Nanobody mutations against a winged helix DNA-binding protein from a Chloroflexota bacterium

The starting design was a nanobody (VHH) that sat against a mostly helical surface of this winged helix DNA-binding protein, using CDR2, CDR3 and part of its framework. All structures and binding effects here are model predictions, and experiments might show something different.

Target sequence (possibly one domain of the protein): MPPTAFWNWVMIRHIQNAMWKVTDRVAGQWGLSASQYITLFMICSARQPVKQADLVPWLFQEQNTVSGLVTRMEDKGLIRRERSRADRRQVIIQPTEIGRELAQQAYESIRDISVDFLSSISSEEHAQLKEILSKLRAKALRYLDIAPEAIDALVWKDRE

Starting nanobody: QVQLQESGGGLVQPGGSLRLSCAASGDGFENYIMGWYRQAPGHQRELVAVKFVDGTATYTESVKGRFTISRDNARKMVYLQMNSLKPEDTAVYYCNADRITRAGGRSIELDYWGQGTQVTVSS

Residues are numbered sequentially along each chain, not by an antibody scheme. In CDR3, the acidic D98, E109 and D111 gathered around target R72 and K76, while I100 rested on the target's G31–S33 loop. In CDR2, F52 lay against target W30 and L102. Nanobody L47, T58 and T60 surrounded target I98. Every mutation below is in the nanobody, and "the template" means the best design at that point.

1. The first variant combined T56S and T58S in CDR2 with I100V in CDR3. T56 had grazed target W30, T58 had leaned on target I98 and E101, and I100 had covered target G31, L32 and S33. Predicted affinity decreased, so the starting design remained the template. No reliable binding arrangement emerged. Each mutation removed a methyl group, so thinner packing is a plausible cause.

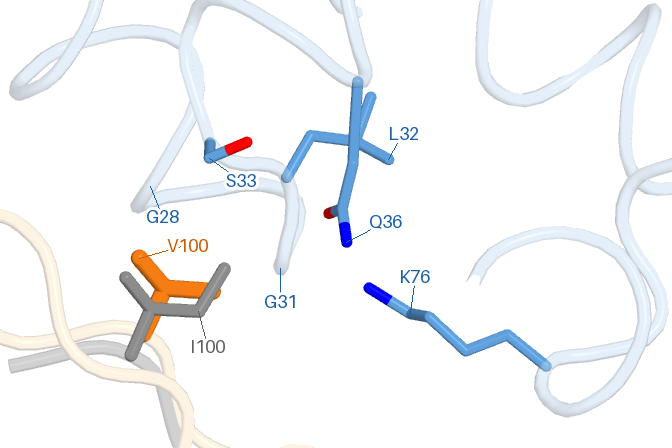
I100V is shown by target G31, L32 and S33, with the old side chain gray, the new one orange and target residues blue. Throughout, dashed lines are the polar contacts of just the one model drawn; a bond that most other predictions lack is treated as absent in the text.

2. F52N and T58V in CDR2 came with R102S in CDR3. F52 had contacted target W30 and L102, T58 had met target I98 and E101, and R102 had brushed target K21 and D24. This variant was superior by the score and became the template. N52 kept the contact with target W30, which nanobody T56 now also pressed against. V58 kept both partners, and S102 only skimmed target D24. Valine may suit the nonpolar target I98 better than threonine does, but no mutation was tested alone.

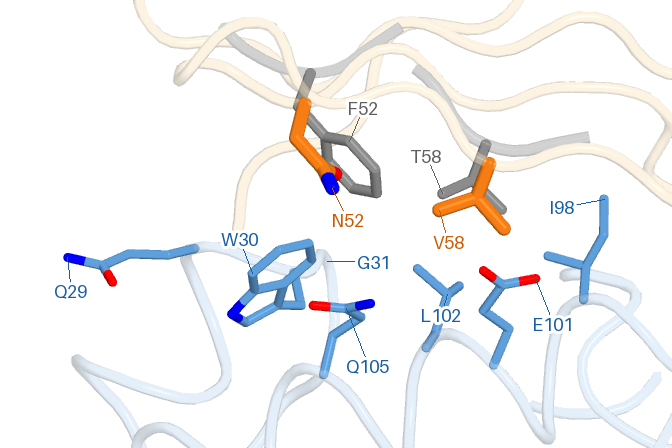
T58V and F52N are shown with target W30, I98, E101, L102 and Q105.

3. Next were V50L and D54G in CDR2 and I100P in CDR3. V50 and D54 had lightly touched target I98 and W30, respectively, and I100 had sat on the target's G31–S33 loop. The variant was inferior by the score and was dropped. It could not be placed on the target with confidence. Proline restricts the backbone and lacks isoleucine's reach, which may have disturbed CDR3, although the CDR2 changes could also have mattered.

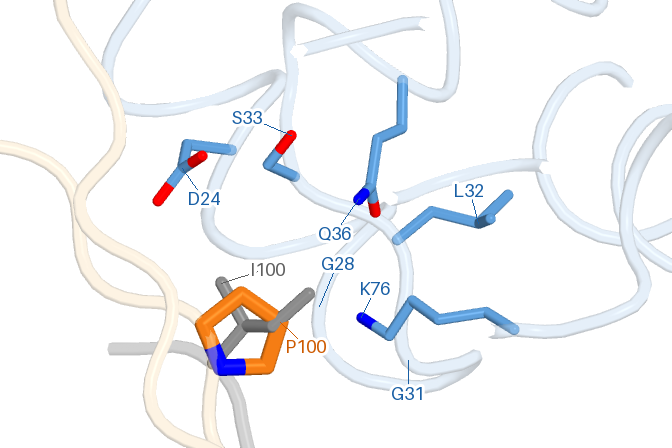
I100P is shown beside target G28, G31, L32 and S33.

4. This variant carried V58F and Y59V in CDR2 and D98Y in CDR3. V58 had rested against target I98 and E101, Y59 had just reached target I98, and D98 had formed a salt bridge with target K76. Predicted affinity decreased sharply, and the template stayed. There was no dependable pose to inspect, but crowding at position 58 and the lost charge at 98 are both reasonable suspects.

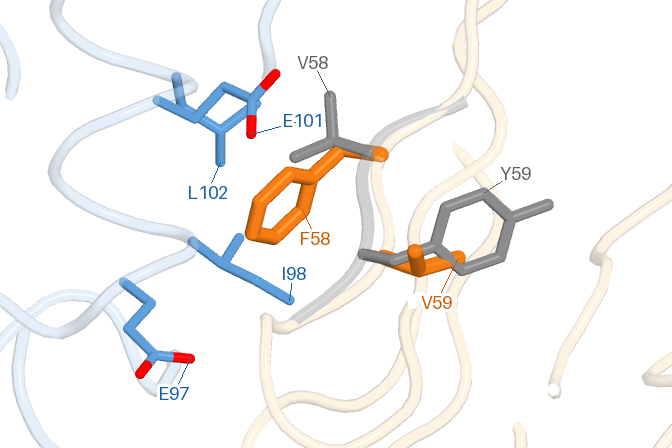
V58F and Y59V are laid onto the template's pose near target E97, I98, E101 and L102.

5. A103G changed a single CDR3 residue that had made no consistent contact with the target. By the score it was far inferior, and alanine was retained. The binding mode became uncertain. The contacts do not explain this result, though glycine may have loosened the loop.

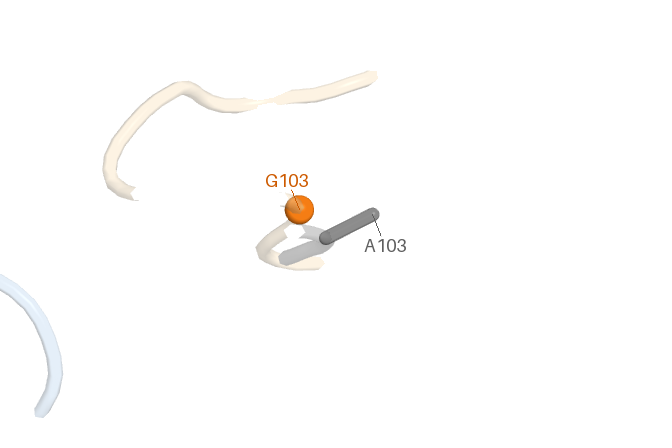
A103G is shown with no target residue close enough to draw.

6. N52S and D54E in CDR2 were combined with D98R in CDR3. N52 had lain against target W30, D54 had grazed it, and D98 had paired with target K76. A large decrease in predicted affinity left the template unchanged. No convincing complex was obtained. Arginine would put a positive charge near target R72 and K76, so repulsion is a likely contributor.

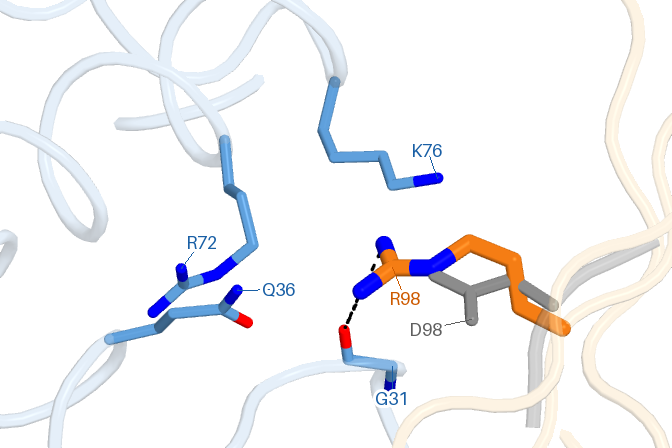
D98R is shown with target G31, Q36, R72 and K76.

7. S107F replaced the CDR3 serine that had hydrogen-bonded to target D24. This variant proved far inferior by the score and was set aside. Its position on the target was unresolved. Phenylalanine has no hydroxyl to offer a carboxylate, and its ring probably fitted poorly at this polar site.

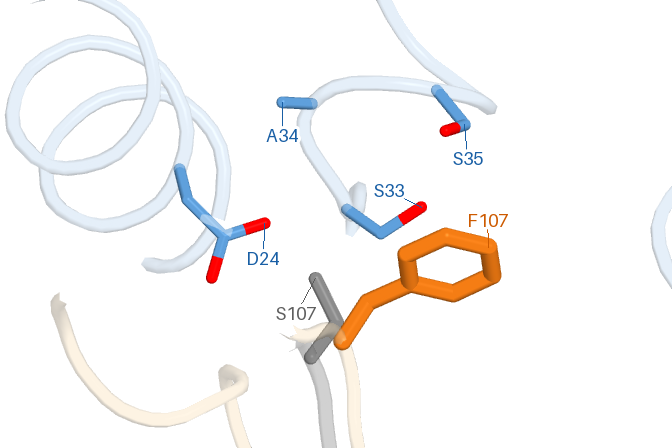
S107F is overlaid on the template's pose beside target D24, S33, A34 and S35.

8. V58I in CDR2 accompanied I100P and D111N in CDR3. V58 had contacted target I98 and E101, I100 had covered the target's G31–S33 loop, and D111 had lain against target R72 in a salt bridge. Predicted affinity decreased greatly, and the combination was discarded. The model gave no trustworthy placement. Proline at 100 may again have distorted CDR3, but this variant alone could not separate the three effects.

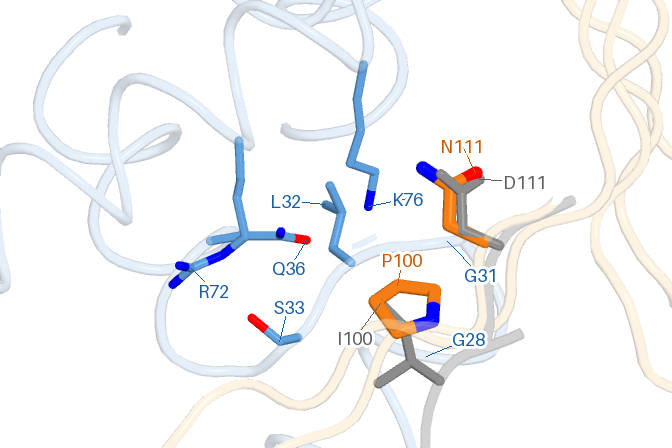
I100P and D111N are shown with target G31, L32, S33 and R72.

9. I100S altered only the CDR3 isoleucine that had rested on target G31, L32 and S33. The result was far inferior by the score, so isoleucine stayed. No well-defined pose remained. With the position tested alone, the likely reading is that a small polar side chain could not cover this target loop as a larger hydrophobic one did.

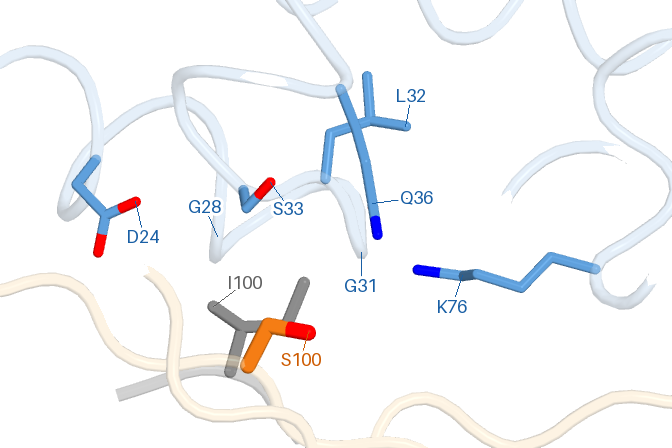
I100S is laid onto the template's pose at target G28, G31, L32 and S33.

10. I33L in CDR1 joined D98E and E109N in CDR3. I33 had leaned on target W30, and D98 had paired with target K76. E109 had made salt bridges to target R72 and K76 and a hydrogen bond to target Q36. The template held, as predicted affinity decreased steeply. New contacts could not be assigned reliably. Shortening and neutralizing E109 plausibly broke up its polar network, and the other two mutations may have added a poor fit.

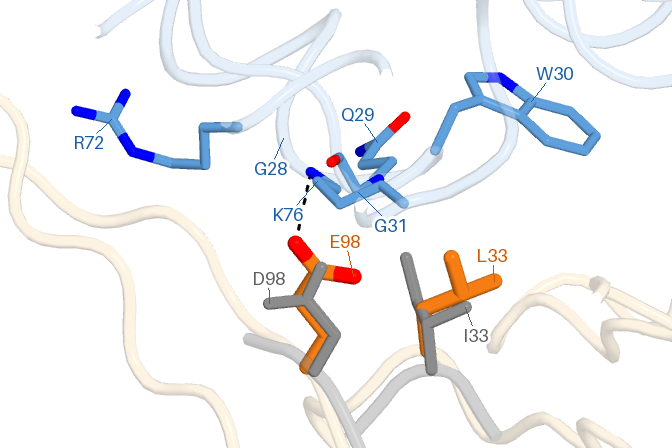
I33L and D98E are shown with target W30, G31, R72 and K76.

11. I33F, Y59Q and S102A put one mutation in each CDR. I33 had contacted target W30, while Y59 and S102 had only brushed target I98 and D24, respectively. The variant was inferior by the score and was not kept. F33 reached target W30 and G31, Q59 still grazed target I98, and A102 had no lasting partner. Framework L47, T60 and E61 lost packing against target G77, I98 and E97, respectively. The larger ring may have eased the framework away from the target.

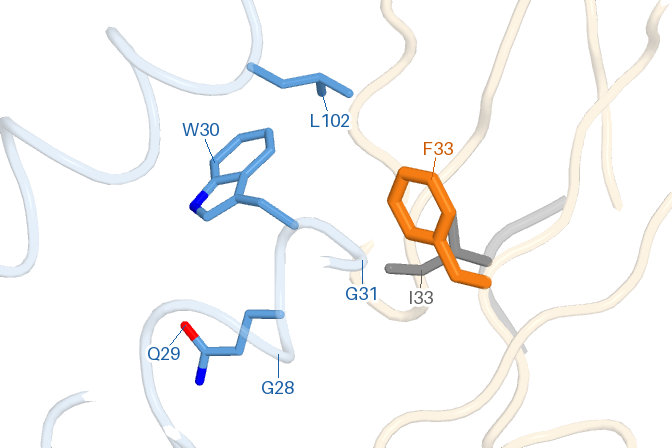
I33F is shown near target Q29, W30, G31 and L102.

12. D111N was now made alone, at the CDR3 aspartate that had formed a salt bridge with target R72. Predicted affinity increased, making this the new template. N111 still lay against target R72, without the charge pairing. Elsewhere, nanobody N52 gained a hydrogen bond to target Q105, D54 settled against target W30, and I100 reached target G28. Nanobody R45 lost its hydrogen bond to the backbone of target D75, and nanobody T56 and E61 lost packing against target W30 and E97. With D98 and E109 nearby in CDR3, a third acid may have been unnecessary. This mutation had also been in variant 8, where its companions apparently masked any benefit.

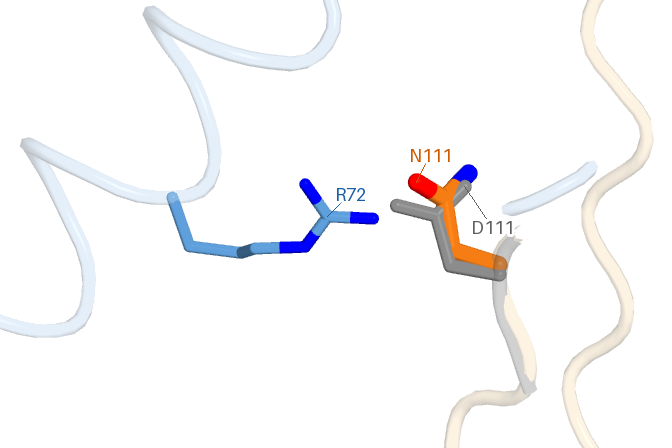
D111N is shown next to target R72.

13. D54S and Y59F in CDR2 were tried with D98Y in CDR3. D54 had pressed against target W30, Y59 had skimmed target I98, and D98 had paired with target K76. By the score this variant was far inferior, and the template was retained. S54 lost its contact, F59 stayed marginal, and Y98 lay against target G31 and K76, hydrogen-bonding to the lysine. Some packing appeared around target Q29 and W30, but hydrogen bonds to target Q105 and E97 disappeared, as did packing against target G77. A neutral hydrogen bond was probably a poor substitute for the salt bridge, though D54S may have shared the cost.

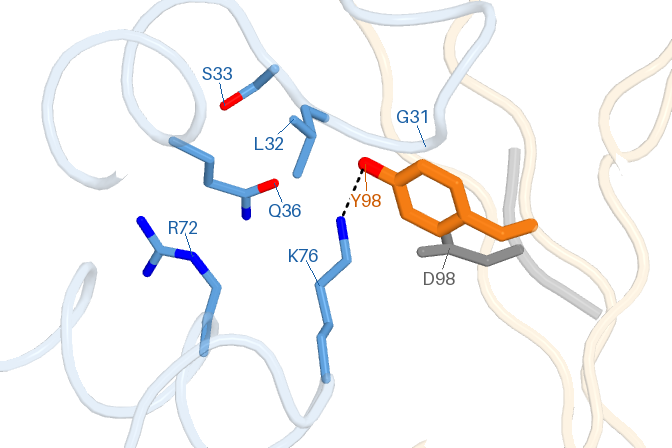
D98Y is shown among target G31, Q36, R72 and K76.

14. I33V and M34L in CDR1 came with I108R in CDR3. I33 had rested on target W30, whereas M34 and I108 had no regular partners on the target. Predicted affinity increased, and all three mutations entered the template. V33 touched target W30 and G31, and nanobody V53 gained contact with target Q29. L34 and R108 remained out of stable contact. The smaller valine may have let CDR1 and CDR2 sit closer, although indirect effects of the other two are also possible.

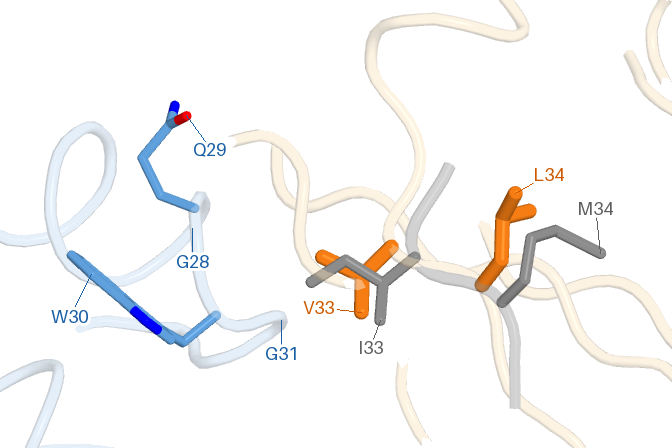
I33V and M34L are shown with target G28, Q29, W30 and G31.

15. N52F in CDR2 was combined with S102T and S107R in CDR3. N52 had contacted target W30 and hydrogen-bonded to target Q105. S102 had grazed target D24, to which S107 had made a hydrogen bond. Predicted affinity decreased by a wide margin, leaving the template in place. No clear binding arrangement was found. Phenylalanine could not keep asparagine's hydrogen bond, and arginine may have been too long for position 107 despite its complementary charge.

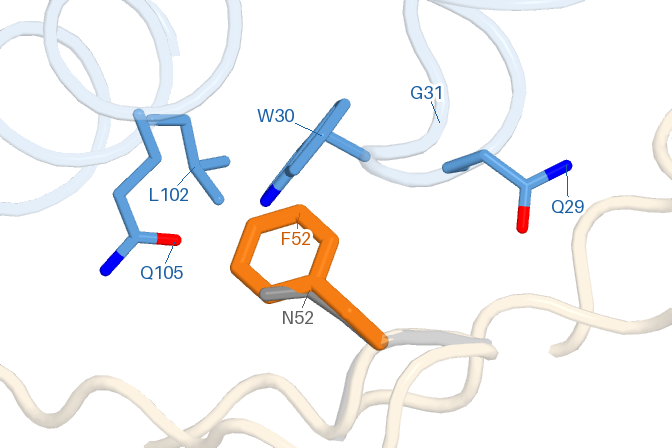
N52F is overlaid on the template's pose near target W30, L102 and Q105.

16. N52F was also tried with S102Q and A103V in CDR3. N52 had engaged target W30 and Q105, S102 had brushed target D24, and A103 had no consistent partner. The variant was far inferior by the score and was dropped. The nanobody shifted, placing F52 against target K76 and L102, while Q102 and V103 made no lasting contacts. Nanobody V33 and V53 lost their packing against target Q29–G31. The ring may have favored a different seat, but a change in CDR3 shape could also have contributed.

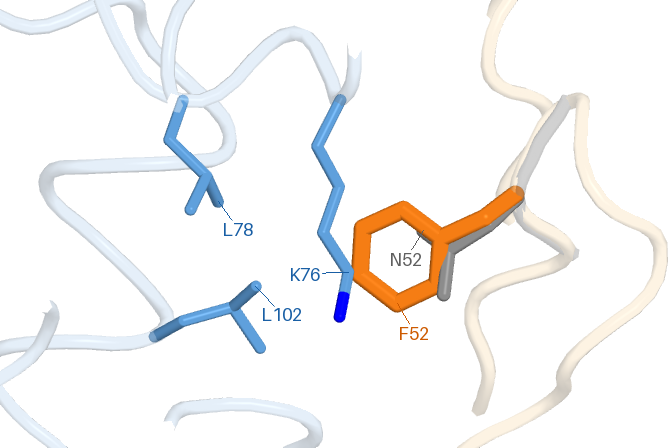
N52F is shown by target K76, L78 and L102, with the template laid onto the new pose.

The best design was variant 14, carrying I33V, M34L, F52N, T58V, R102S, I108R and D111N. It was far superior to the start by the score, and its interface was predicted with moderate confidence.

Final nanobody: QVQLQESGGGLVQPGGSLRLSCAASGDGFENYVLGWYRQAPGHQRELVAVKNVDGTAVYTESVKGRFTISRDNARKMVYLQMNSLKPEDTAVYYCNADRITSAGGRSRELNYWGQGTQVTVSS

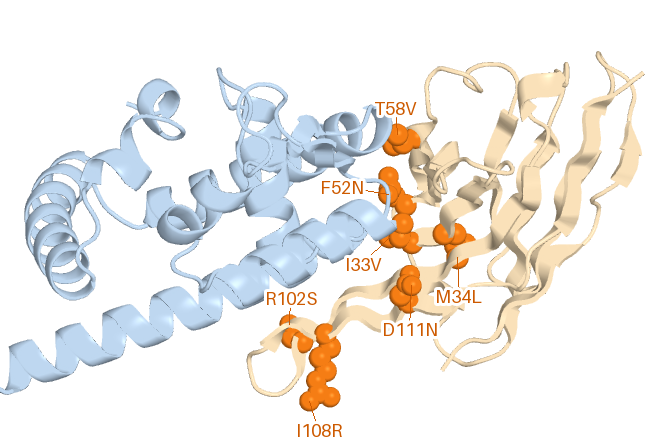
The final complex shows the target in pale blue and the nanobody in pale orange, with side chains that differ from the start as orange spheres.

For this target, the predictions favor acids at nanobody positions 98 and 109, facing target R72 and K76, with a neutral asparagine at 111 to hydrogen-bond to that arginine. They favor isoleucine at 100 against target G28, L32 and S33, a small hydrogen-bond donor such as serine at 107 for target D24, and alanine over glycine at 103. Single mutations supported the choices at 100, 103, 107 and 111, while the rest depend on combined changes and modelled contacts.

Around target W30, the favored nanobody side chains are compact: valine at 33, and asparagine at 52, which also reaches target Q105. Beside them, nanobody V53 makes a backbone hydrogen bond with target Q29. Nanobody L47, V58 and T60 cover target I98, while framework Y37 holds target K76, and framework T60 and E61 hydrogen-bond to target E97. The predictions argue against removing the acids at 98 or 109, putting proline or a smaller residue at 100, and placing aromatic rings at 33, 52, 58 or 107.